The target is a GNAT-family acetyltransferase from Weissella.

Target sequence: MNLIKLKFELAKITDVNKIIKMYKSGFKELFERYHDIDTNPYMESKEVISRKIRQQNSYFFFLIYNQHEVGLIRVMTDSEDKARAKISPILILPQYQNNGFAQSALFHIENKFSNVKEWNIDTIKQETKLLHLYTKSGYTLTSQPELHIKNGMDLVFLTKYV

Starting nanobody, numbered sequentially along the chain: QVKLQESGGGLVQPGESLTLSCAVSVRFFFFMNLGWYRQAPGKQREMVASITGNTDTIYLDSVKGRFTVSRDNTKNTVKLQMNSLKPEDTAIYYCNAQYEYQNLVIGYWGQGTQVTVSS

In silico complex, binder last:
């Protein structure tokens, strides 16, 4: 598999508006499909994003390819067990989708957090393209039962051990 | 789905201590926000203490310095150490766990454990 080289640039508090703009662009289709203002980051406020940037053990990275910001990834690490982390979210801007950037980001983020041995991600079960991406990247469904949000929208939990 | 089981309640004298414990049956415990709430007879439920995944804590003013919330991510437990108990601390104490999915906060509650401080 040819892995695209990505540069990870840590977001700063001055990047809040940039992250909001990326959220609106990257999550617009999901918002329209599910009409879910409460669970979709599409409507996430400046205040909430600012809090998430300042939060310890929470890291936003811009995904850079040939000097273009193609998306972002957020990593949350466990304060009591540095070997555990969660990705929430990963997004690729619409114009860059289907070019392997998400798969490459998932692979390369492991090298940036080489002490992490357990990676966690959640997603909507009905988003079969995302489930396929995560499975191909080595993630497997956990024994945790799915969480029903509403009709047609069930949350599932995946884990990868490295 | 998510099960929370409180323990450690009971009847005590003023000035004594109790430790409440709550076991949370999930694999994603480490990034949940956890807390303790209480409800006394005839009163509204109130937050007593909360602890985030990065161990930031918030306390009700009337319990600051007497109560300590802590978490153990390896045992999936949250505890409330209650010192210098007073009759006004008498209440049912509820464990609360909150999972953030993007913008949504999904909350889970235990069944509660009674704490009674005799007068």
């Amino acid at each position: 598999m040819n892995l695209i080289k990505l540069k990870f640039e840590l977001a700063k508090i001055t990047d809040v508006n940039k992250i909001i703009k990326m959220y609106k662009s990257g999550f617009k289709e999901l918002f329209e499909r599910y009409h879910d203002i409460d669970t979709n980051p599409y409507m996430e406020s400046k205040e909430v994003i600012s809090r998430k940037i300042r939060q310890q053990n929470s890291y936003f990275f811009f995904l850079i390819y040939n000097q273009h910001e193609v998306g972002l990834i957020r990593v949350m690490t466990d304060s009591e067990d540095k070997a555990r982390a969660k990705i929430s979210p990963i997004l690729i801007l619409p114009q860059y989708q289907n070019n392997g950037f998400a798969q490459s980001a998932l692979f390369h983020i492991e090298n940036k957090f080489s002490n992490v041995k357990e990676w966690n991600i959640d997603t909507i079960k009905q988003e079969t393209k995302l489930l396929h991406l995560y499975t191909k990247s080595g993630y497997t469904l956990t024994s945790q039962p799915e969480l029903h949000i509403k009709n047609g929208m069930d949350l599932v939990f995946l884990t990868k051990y490295v | 789905q998510v099960k929370l089981q409180e323990s450690g309640g009971g009847l005590v004298q003023p000035g004594e201590s109790l430790t409440l414990s709550c076991a949370v049956s999930v694999r994603f415990f480490f990034f949940m926000n956890l807390g303790w709430y209480r409800q006394a007879p005839g009163k509204q439920r109130e937050m007593v203490a909360s602890i985030t995944g990065n161990t930031d804590t918030i306390y009700l003013d009337s319990v600051k310095g007497r109560f300590t919330v802590s978490r153990d991510n390896t045992k999936n437990t949250v505890k409330l150490q209650m010192n210098s108990l007073k009759p006004e601390d008498t209440a049912i104490y509820y464990c609360n766990a909150q999972y953030e999915y993007q913008n949504l906060v999904i909350g889970y509650w235990g069944q509660g454990t009674q704490v009674t401080v005799s007068s």

All structures here are computed, and every statement about binding is a prediction drawn from a modeled interface rather than a measurement.

The first mutant carries Arg27→Tyr in CDR1 and Leu104→Lys in CDR3, and it scores below the starting nanobody. The binder's Arg27 lies against target Thr142 and hydrogen-bonds to Tyr161. Tyrosine loses both contacts, although it keeps a backbone hydrogen bond to target Gln144 and packs against that residue. Lys104 gives up the leucine's contact with target Thr39 and finds no lasting partner. Either loss could be responsible, and the starting nanobody remains the template, meaning the best design so far, on which each mutant is built and against which it is judged.

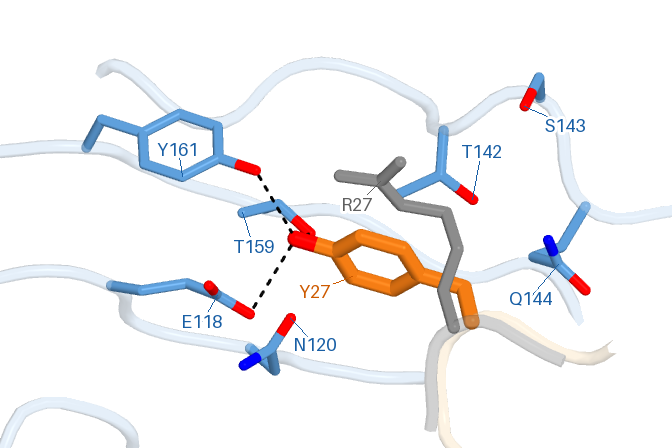
Arg27→Tyr near target Thr142, Gln144 and Tyr161, with the old side chain in gray, the new one in orange and target residues in blue. The close-ups each come from a single predicted structure, whose polar contacts are dashed; the discussion ignores those that don't recur across predictions.

With Phe28→Leu in CDR1 and Leu104→Ile, the nanobody ranks about level with the template. Leu28 still touches target Phe157 but no longer reaches Gln144, while Ile104 keeps target Thr39 and adds Leu30. Both positions stay hydrophobic, so the mutations may each be harmless, or a small loss may offset a small gain. Neither is kept.

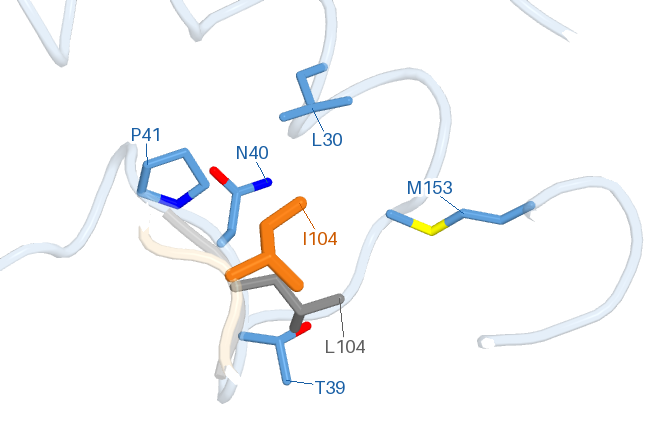
Leu104→Ile near target Leu30 and Thr39, with the old binder superimposed on the new pose.

Combining Phe30→Val in CDR1 with Glu100→Lys in CDR3 decreases predicted affinity sharply. The mutant cannot be placed reliably on the target, so only the old contacts offer clues. The binder's Phe30 rests against target Asp78, Arg84 and Ala85, and Glu100 sits at the edge of contact with target Lys52 and Lys86. Valine would fill less of the ring's space, and a lysine at 100 would bring positive charge toward positive neighbors. Both are plausible causes, and the pair is discarded.

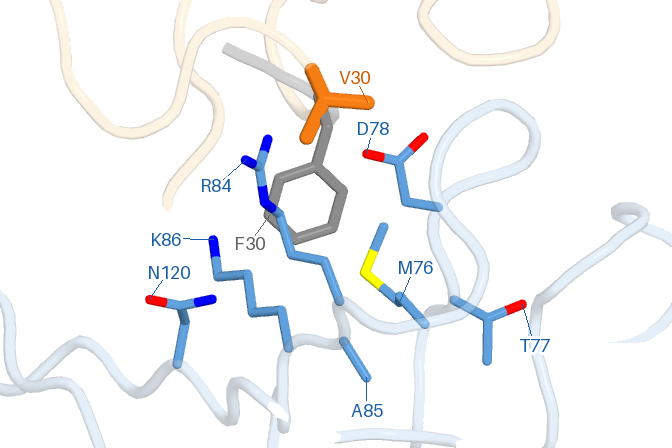
Phe30→Val with target Asp78, Arg84, Ala85 and Lys86.

The mutant with Asn33→Asp in CDR1 and Asn54→Asp in CDR2 scores above the template. Position 33 has no stable target contact before or after. At 54, the asparagine only grazes the target, whereas the aspartate settles against Gln55 and Asn57 and hydrogen-bonds to the backbone of Gln56. A carboxylate is a good acceptor for a loop's backbone amide, which makes Asp54 a likely contributor, though the two mutations are not separated here. The gain comes even though binder Glu100 now lies near the like-charged target Glu44. Both aspartates enter the template.

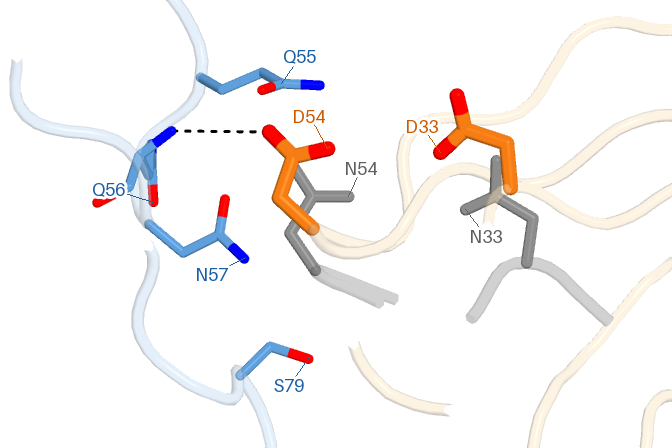
Asn54→Asp and Asn33→Asp, shown with target Gln55, Gln56, Asn57 and Ser79.

Next come Phe31→Leu in CDR1 and Asn103→Ser in CDR3, which together rank lower. The binder's Phe31 spans Met76, Ala85, Lys86 and Asn120 on the target's strands, and leucine reaches only Met76 and Lys86. Ser103 trades the asparagine's packing against target Glu44 for a hydrogen bond to the backbone of Asn40. The cost could arise at either site, and the template is unchanged.

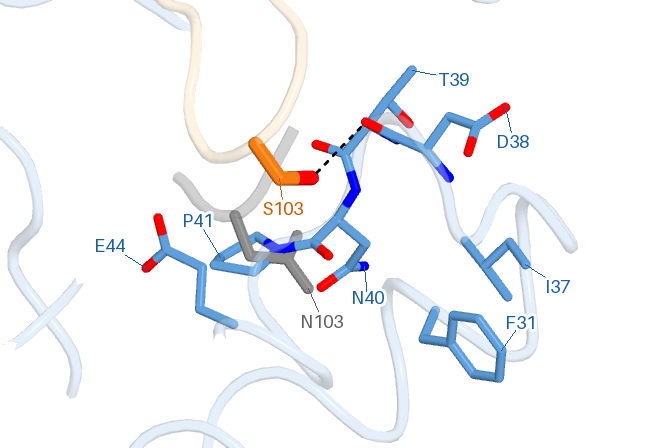
Asn103→Ser beside target Thr39, Asn40, Pro41 and Glu44.

Phe28→Tyr paired with Asp54→Phe scores below the template. Tyr28 holds on to target Gln144 and Phe157 but loses Leu147. Phe54 leaves the target's Gln55–Asn57 loop for Met76, Thr77 and Asp78, and makes a backbone hydrogen bond to Ser79 while binder Gly53 loses its own. Binder Arg27 also parts from target Thr142 and Tyr161. The new side chains seem to be accommodated by a shift that costs contacts elsewhere, and neither is retained.

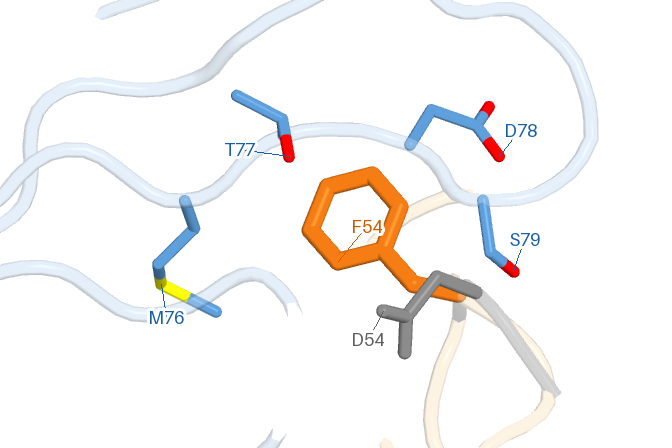
Asp54→Phe with target Met76, Thr77, Asp78 and Ser79, the old binder overlaid on the new pose.

The single CDR3 mutation Tyr101→Asn ranks far lower. The tyrosine lies across target Asp122, Thr123, Ile124 and Leu155, while asparagine touches only Asp122 and Leu155. Nearby, binder Gln102 moves from target Phe27 to Pro89 and Tyr134, and binder Leu104 picks up Ile149, but these contacts do not compensate. This partly hydrophobic stretch of strand appears to need a broad ring that a short amide cannot replace. Tyr101 stays.

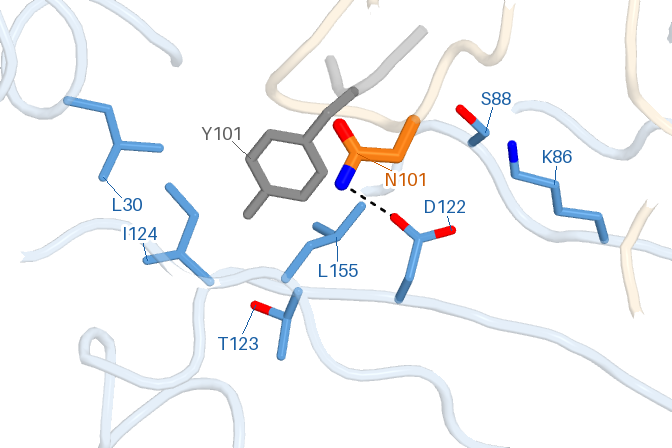
Tyr101→Asn against target Asp122, Thr123, Ile124 and Leu155.

When Asp54→Leu is made alone, predicted affinity decreases. Leucine still meets target Gln55 and Asn57 and adds Met76, but its side chain cannot hydrogen-bond to the Gln56 backbone. Binder Asp56 gains a bond to target Gln55, while Gly53 loses target Ser79 and Arg27 loses target Thr142 and Tyr161. The result suggests that a polar anchor on this loop is worth more than added hydrophobic contact, and the template keeps Asp54.

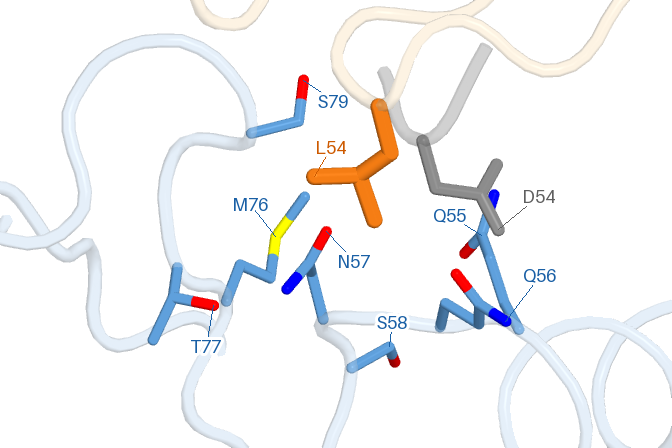
Asp54→Leu among target Gln55, Gln56, Asn57 and Met76.

Leu104→Trp leaves predicted affinity essentially unchanged. In the current template the leucine touches target Leu30, whereas tryptophan spreads over the target's Phe31, Tyr34, Thr39, Ile149 and Met153. The contacts do not explain why this wider footprint brings no benefit. The site evidently has room for a large side chain, but the mutation is not adopted.

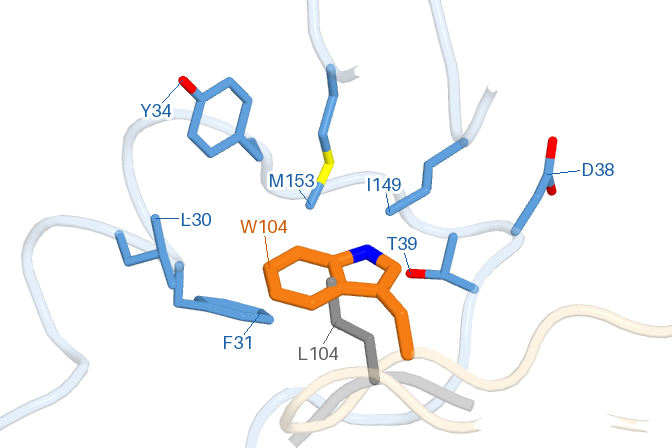
Leu104→Trp with target Leu30, Phe31, Tyr34, Thr39, Ile149 and Met153.

On its own, Phe28→Val scores below the template and is dropped. The phenylalanine reaches target Gln144, Leu147 and Phe157, and valine retains only Phe157. Farther away, binder Gly53 loses its hydrogen bond to target Ser79, and framework Asn73 loses its bonds to target Asp78 and Glu80. Position 28 may therefore influence how the whole nanobody sits, beyond its local packing.

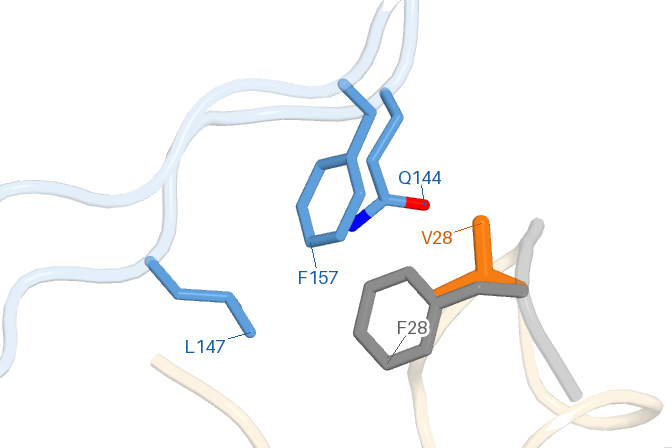
Phe28→Val beside target Gln144, Leu147 and Phe157.

Gly53→Ser, in CDR2, increases predicted affinity. Serine preserves the glycine's backbone hydrogen bond to target Ser79 and adds a hydrogen bond to Asn57. In CDR3, Glu100 is no longer close to target Glu44 and instead forms a salt bridge with Arg74. A small hydroxyl group seems well suited to these polar loops, and the exchange of repulsion for attraction at Glu100 probably helps too. Ser53 joins the template.

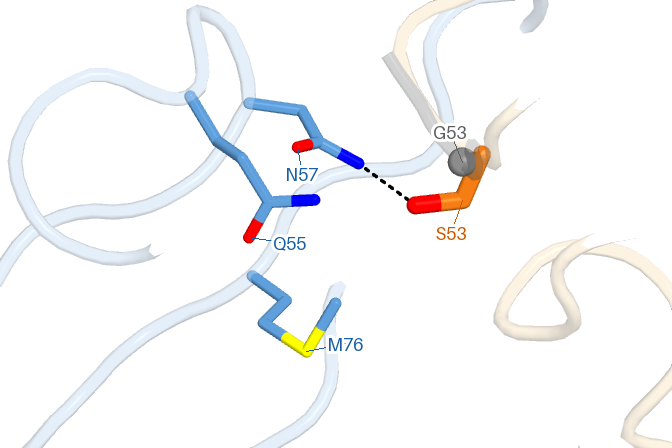
Gly53→Ser near target Gln55, Asn57 and Met76.

A mutant bearing Tyr99→Asn and Tyr108→Ala, both in CDR3, scores far below the new template. Asn99 reproduces the tyrosine's hydrogen bonds to target Lys86 and Asp122 but not its packing against Asp122, Leu155 and Phe157. Tyr108 only brushes target Leu147, and alanine makes no persistent contact. Keeping the hydrogen bonds is clearly not enough. A polar amide may fit poorly beside target Leu155 and Phe157, or Tyr108 may support the shape of CDR3. Both tyrosines are kept.

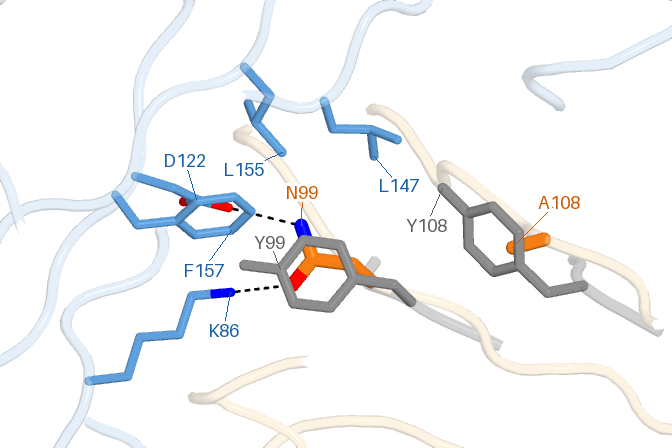
Tyr99→Asn and Tyr108→Ala with target Lys86, Asp122, Leu147, Leu155 and Phe157.

Asp54→Thr together with Gln102→Val in CDR3 ranks lower. Threonine makes only glancing contact with the target's Gln55–Asn57 loop, and the neighboring Ser53 loses its bonds to target Asn57 and Ser79. Val102 keeps target Phe27 but falls short of Leu30 and Pro89, which the longer glutamine reaches. The loosening of CDR2 fits a preference for aspartate at 54, although valine may share the blame. The template stands.

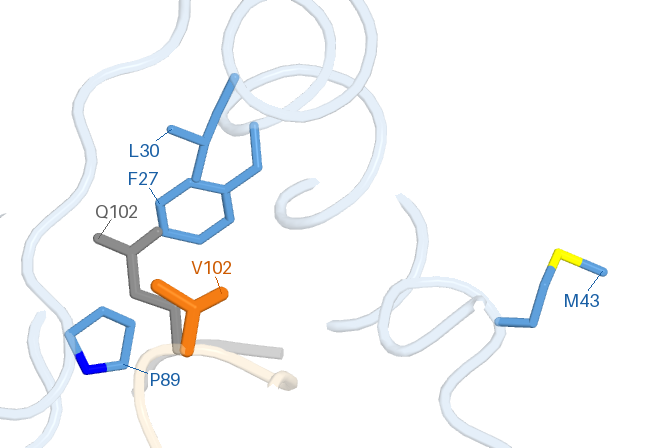
Gln102→Val near target Phe27, Leu30 and Pro89.

With Tyr99→Leu alone, the mutant scores about the same as the template. Leucine loses the hydrogen bonds to target Lys86 and Asp122 and only skims those residues, along with Leu147, Leu155 and Phe157. The contacts do not account for such tolerance. The tyrosine's hydrogen bonds appear dispensable, at least when a hydrophobic residue takes its place. With no gain, Tyr99 remains.

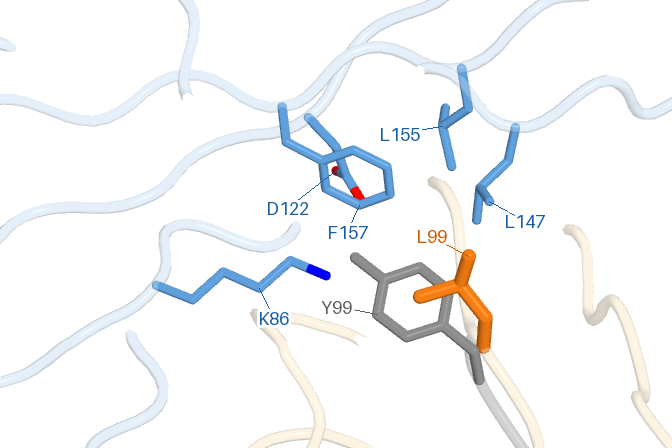
Tyr99→Leu facing target Lys86, Asp122, Leu155 and Phe157.

Introducing Ser53→Pro and Tyr101→Asn together decreases predicted affinity steeply. No dependable bound arrangement emerges, so the new contacts are unknown. In the template, Ser53 bonds to target Asn57 and Ser79, and proline has neither a hydroxyl nor a backbone NH to offer. Tyr101→Asn, which removes the ring from target Asp122–Ile124 and Leu155, is already very costly alone, so the proline's share cannot be judged. Neither mutation is carried forward.

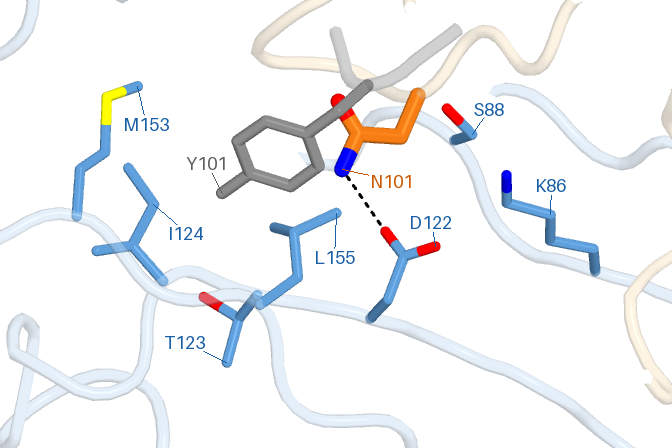
Tyr101→Asn shown with target Asp122, Thr123, Ile124 and Leu155.

The pair Phe28→His and Tyr99→Glu ranks far lower than the template. His28 keeps target Phe157 and gains a hydrogen bond to Asn120, but loses Gln144 and Leu147. Glu99 gives up the tyrosine's bonds and packing and puts a negative charge next to target Asp122. Since leucine is tolerated at 99, repulsion is a likelier cause than the missing ring, though His28 may also contribute. Both are set aside.

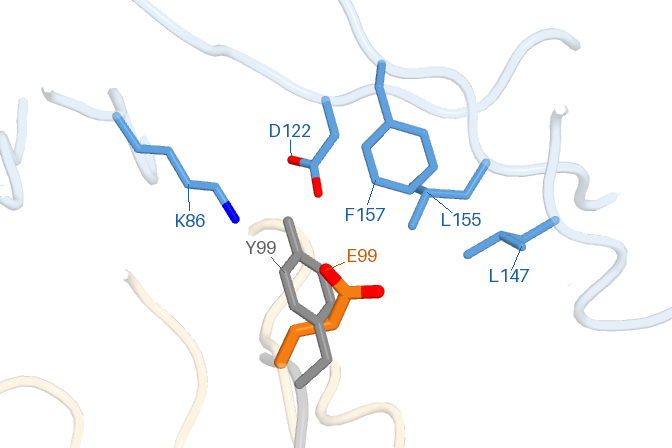
Tyr99→Glu near target Lys86, Asp122, Leu155 and Phe157.

Phe28→Thr combined with Phe31→Gly scores above the template. Gly31 has only a faint contact with target Met76, vacating the ring's place against Ala85, Lys86 and Asn120. Thr28 leaves target Gln144, Leu147 and Phe157 and takes over Lys86 and Asn120. Around them, binder Arg27 gains a hydrogen bond to target Asn120, and binder Phe30 gains packing against Thr77 and Ala85. The bonds from binder Gln1 to target His148 and from Tyr99 to target Lys86 are lost.

Earlier mutants that shrink just one of these phenylalanines bring no gain, so removing both rings may let CDR1 settle differently against the strands. Neither mutation is tested alone, and they enter the template together.

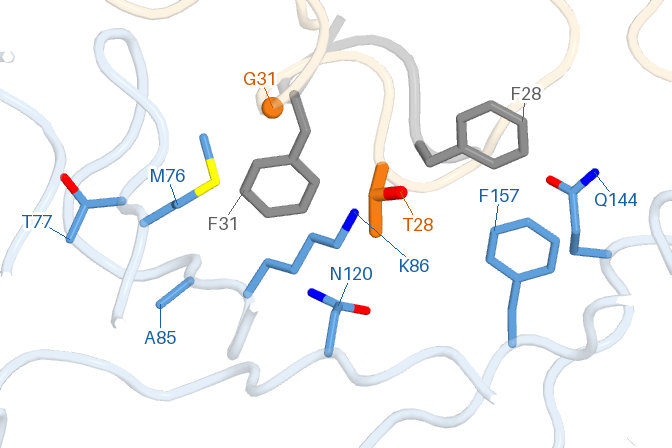
Phe28→Thr and Phe31→Gly with target Met76, Lys86, Asn120, Gln144 and Phe157.

With Ser53→Ile and Leu104→Ile, predicted affinity decreases. Ile53 lies against target Gln55, Asn57 and Met76 but lacks the serine's hydrogen bonds to Asn57 and Ser79, and new bonds from binder Asp54 to target Asn57 do not rescue the mutant. Ile104 keeps target Leu30 and swaps Thr39 for Tyr34. Because Ile104 also appears in an earlier neutral pair, the loss of Ser53 is the more likely cause. The template is retained.

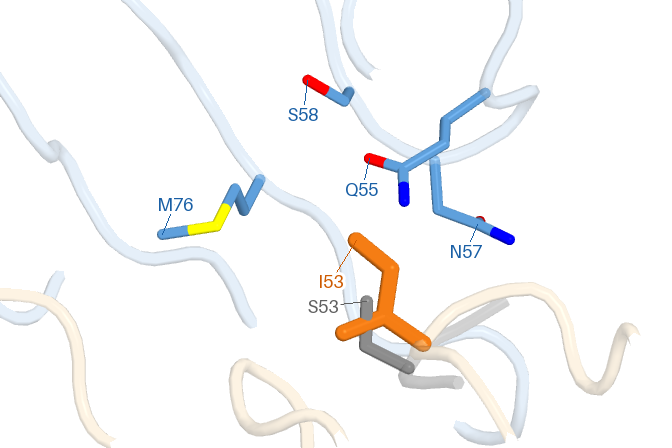
Ser53→Ile beside target Gln55, Asn57 and Met76.

The best design overall carries Phe28→Thr, Phe31→Gly, Asn33→Asp, Gly53→Ser and Asn54→Asp. It ranks far higher than the starting nanobody, and its interface is modeled with confidence.

Final sequence: QVKLQESGGGLVQPGESLTLSCAVSVRTFFGMDLGWYRQAPGKQREMVASITSDTDTIYLDSVKGRFTVSRDNTKNTVKLQMNSLKPEDTAIYYCNAQYEYQNLVIGYWGQGTQVTVSS

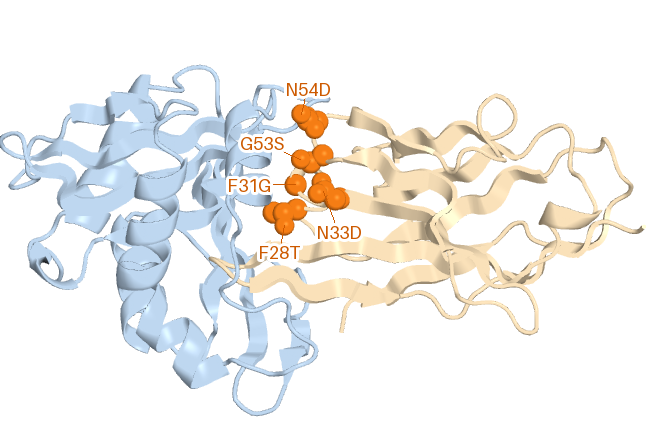
The final complex, with the target in pale blue, the binder in pale orange and side chains that differ from the start as orange spheres.

Against this target, the predictions favor a binder that covers the strands with well-placed rings and meets the neighboring loops with small polar groups. The clearest need is for Tyr101, lying over target Asp122–Ile124 and Leu155. Binder Phe30, against target Thr77, Asp78 and Arg84–Lys86, also looks worth keeping, though it is changed only as part of a pair. Elsewhere in CDR1, the favored arrangement is small residues at both 28 and 31, threonine and glycine, with Arg27 forming a salt bridge to target Glu118 and hydrogen bonds to Asn120, Thr159 and Tyr161.

In CDR2, the predictions prefer Ser53 and Asp54, which hydrogen-bond to target Gln56, Asn57 and Ser79. Acidic side chains also match the target's basic ones in the final model, where Glu100 pairs with target Lys52 and Arg74 and Asp33 with target Arg51, although neither is tested alone. Binder position 99 accepts tyrosine or leucine, and 104 accepts several hydrophobic residues without rewarding extra bulk. The predictions disfavor a short polar residue at 101, bulky hydrophobic residues at 53 or 54, and valine at 28 while the binder's Phe31 remains. Paired mutants further suggest avoiding a negative charge at 99, next to target Asp122, and a positive charge at 100, among the target's lysines and Arg74.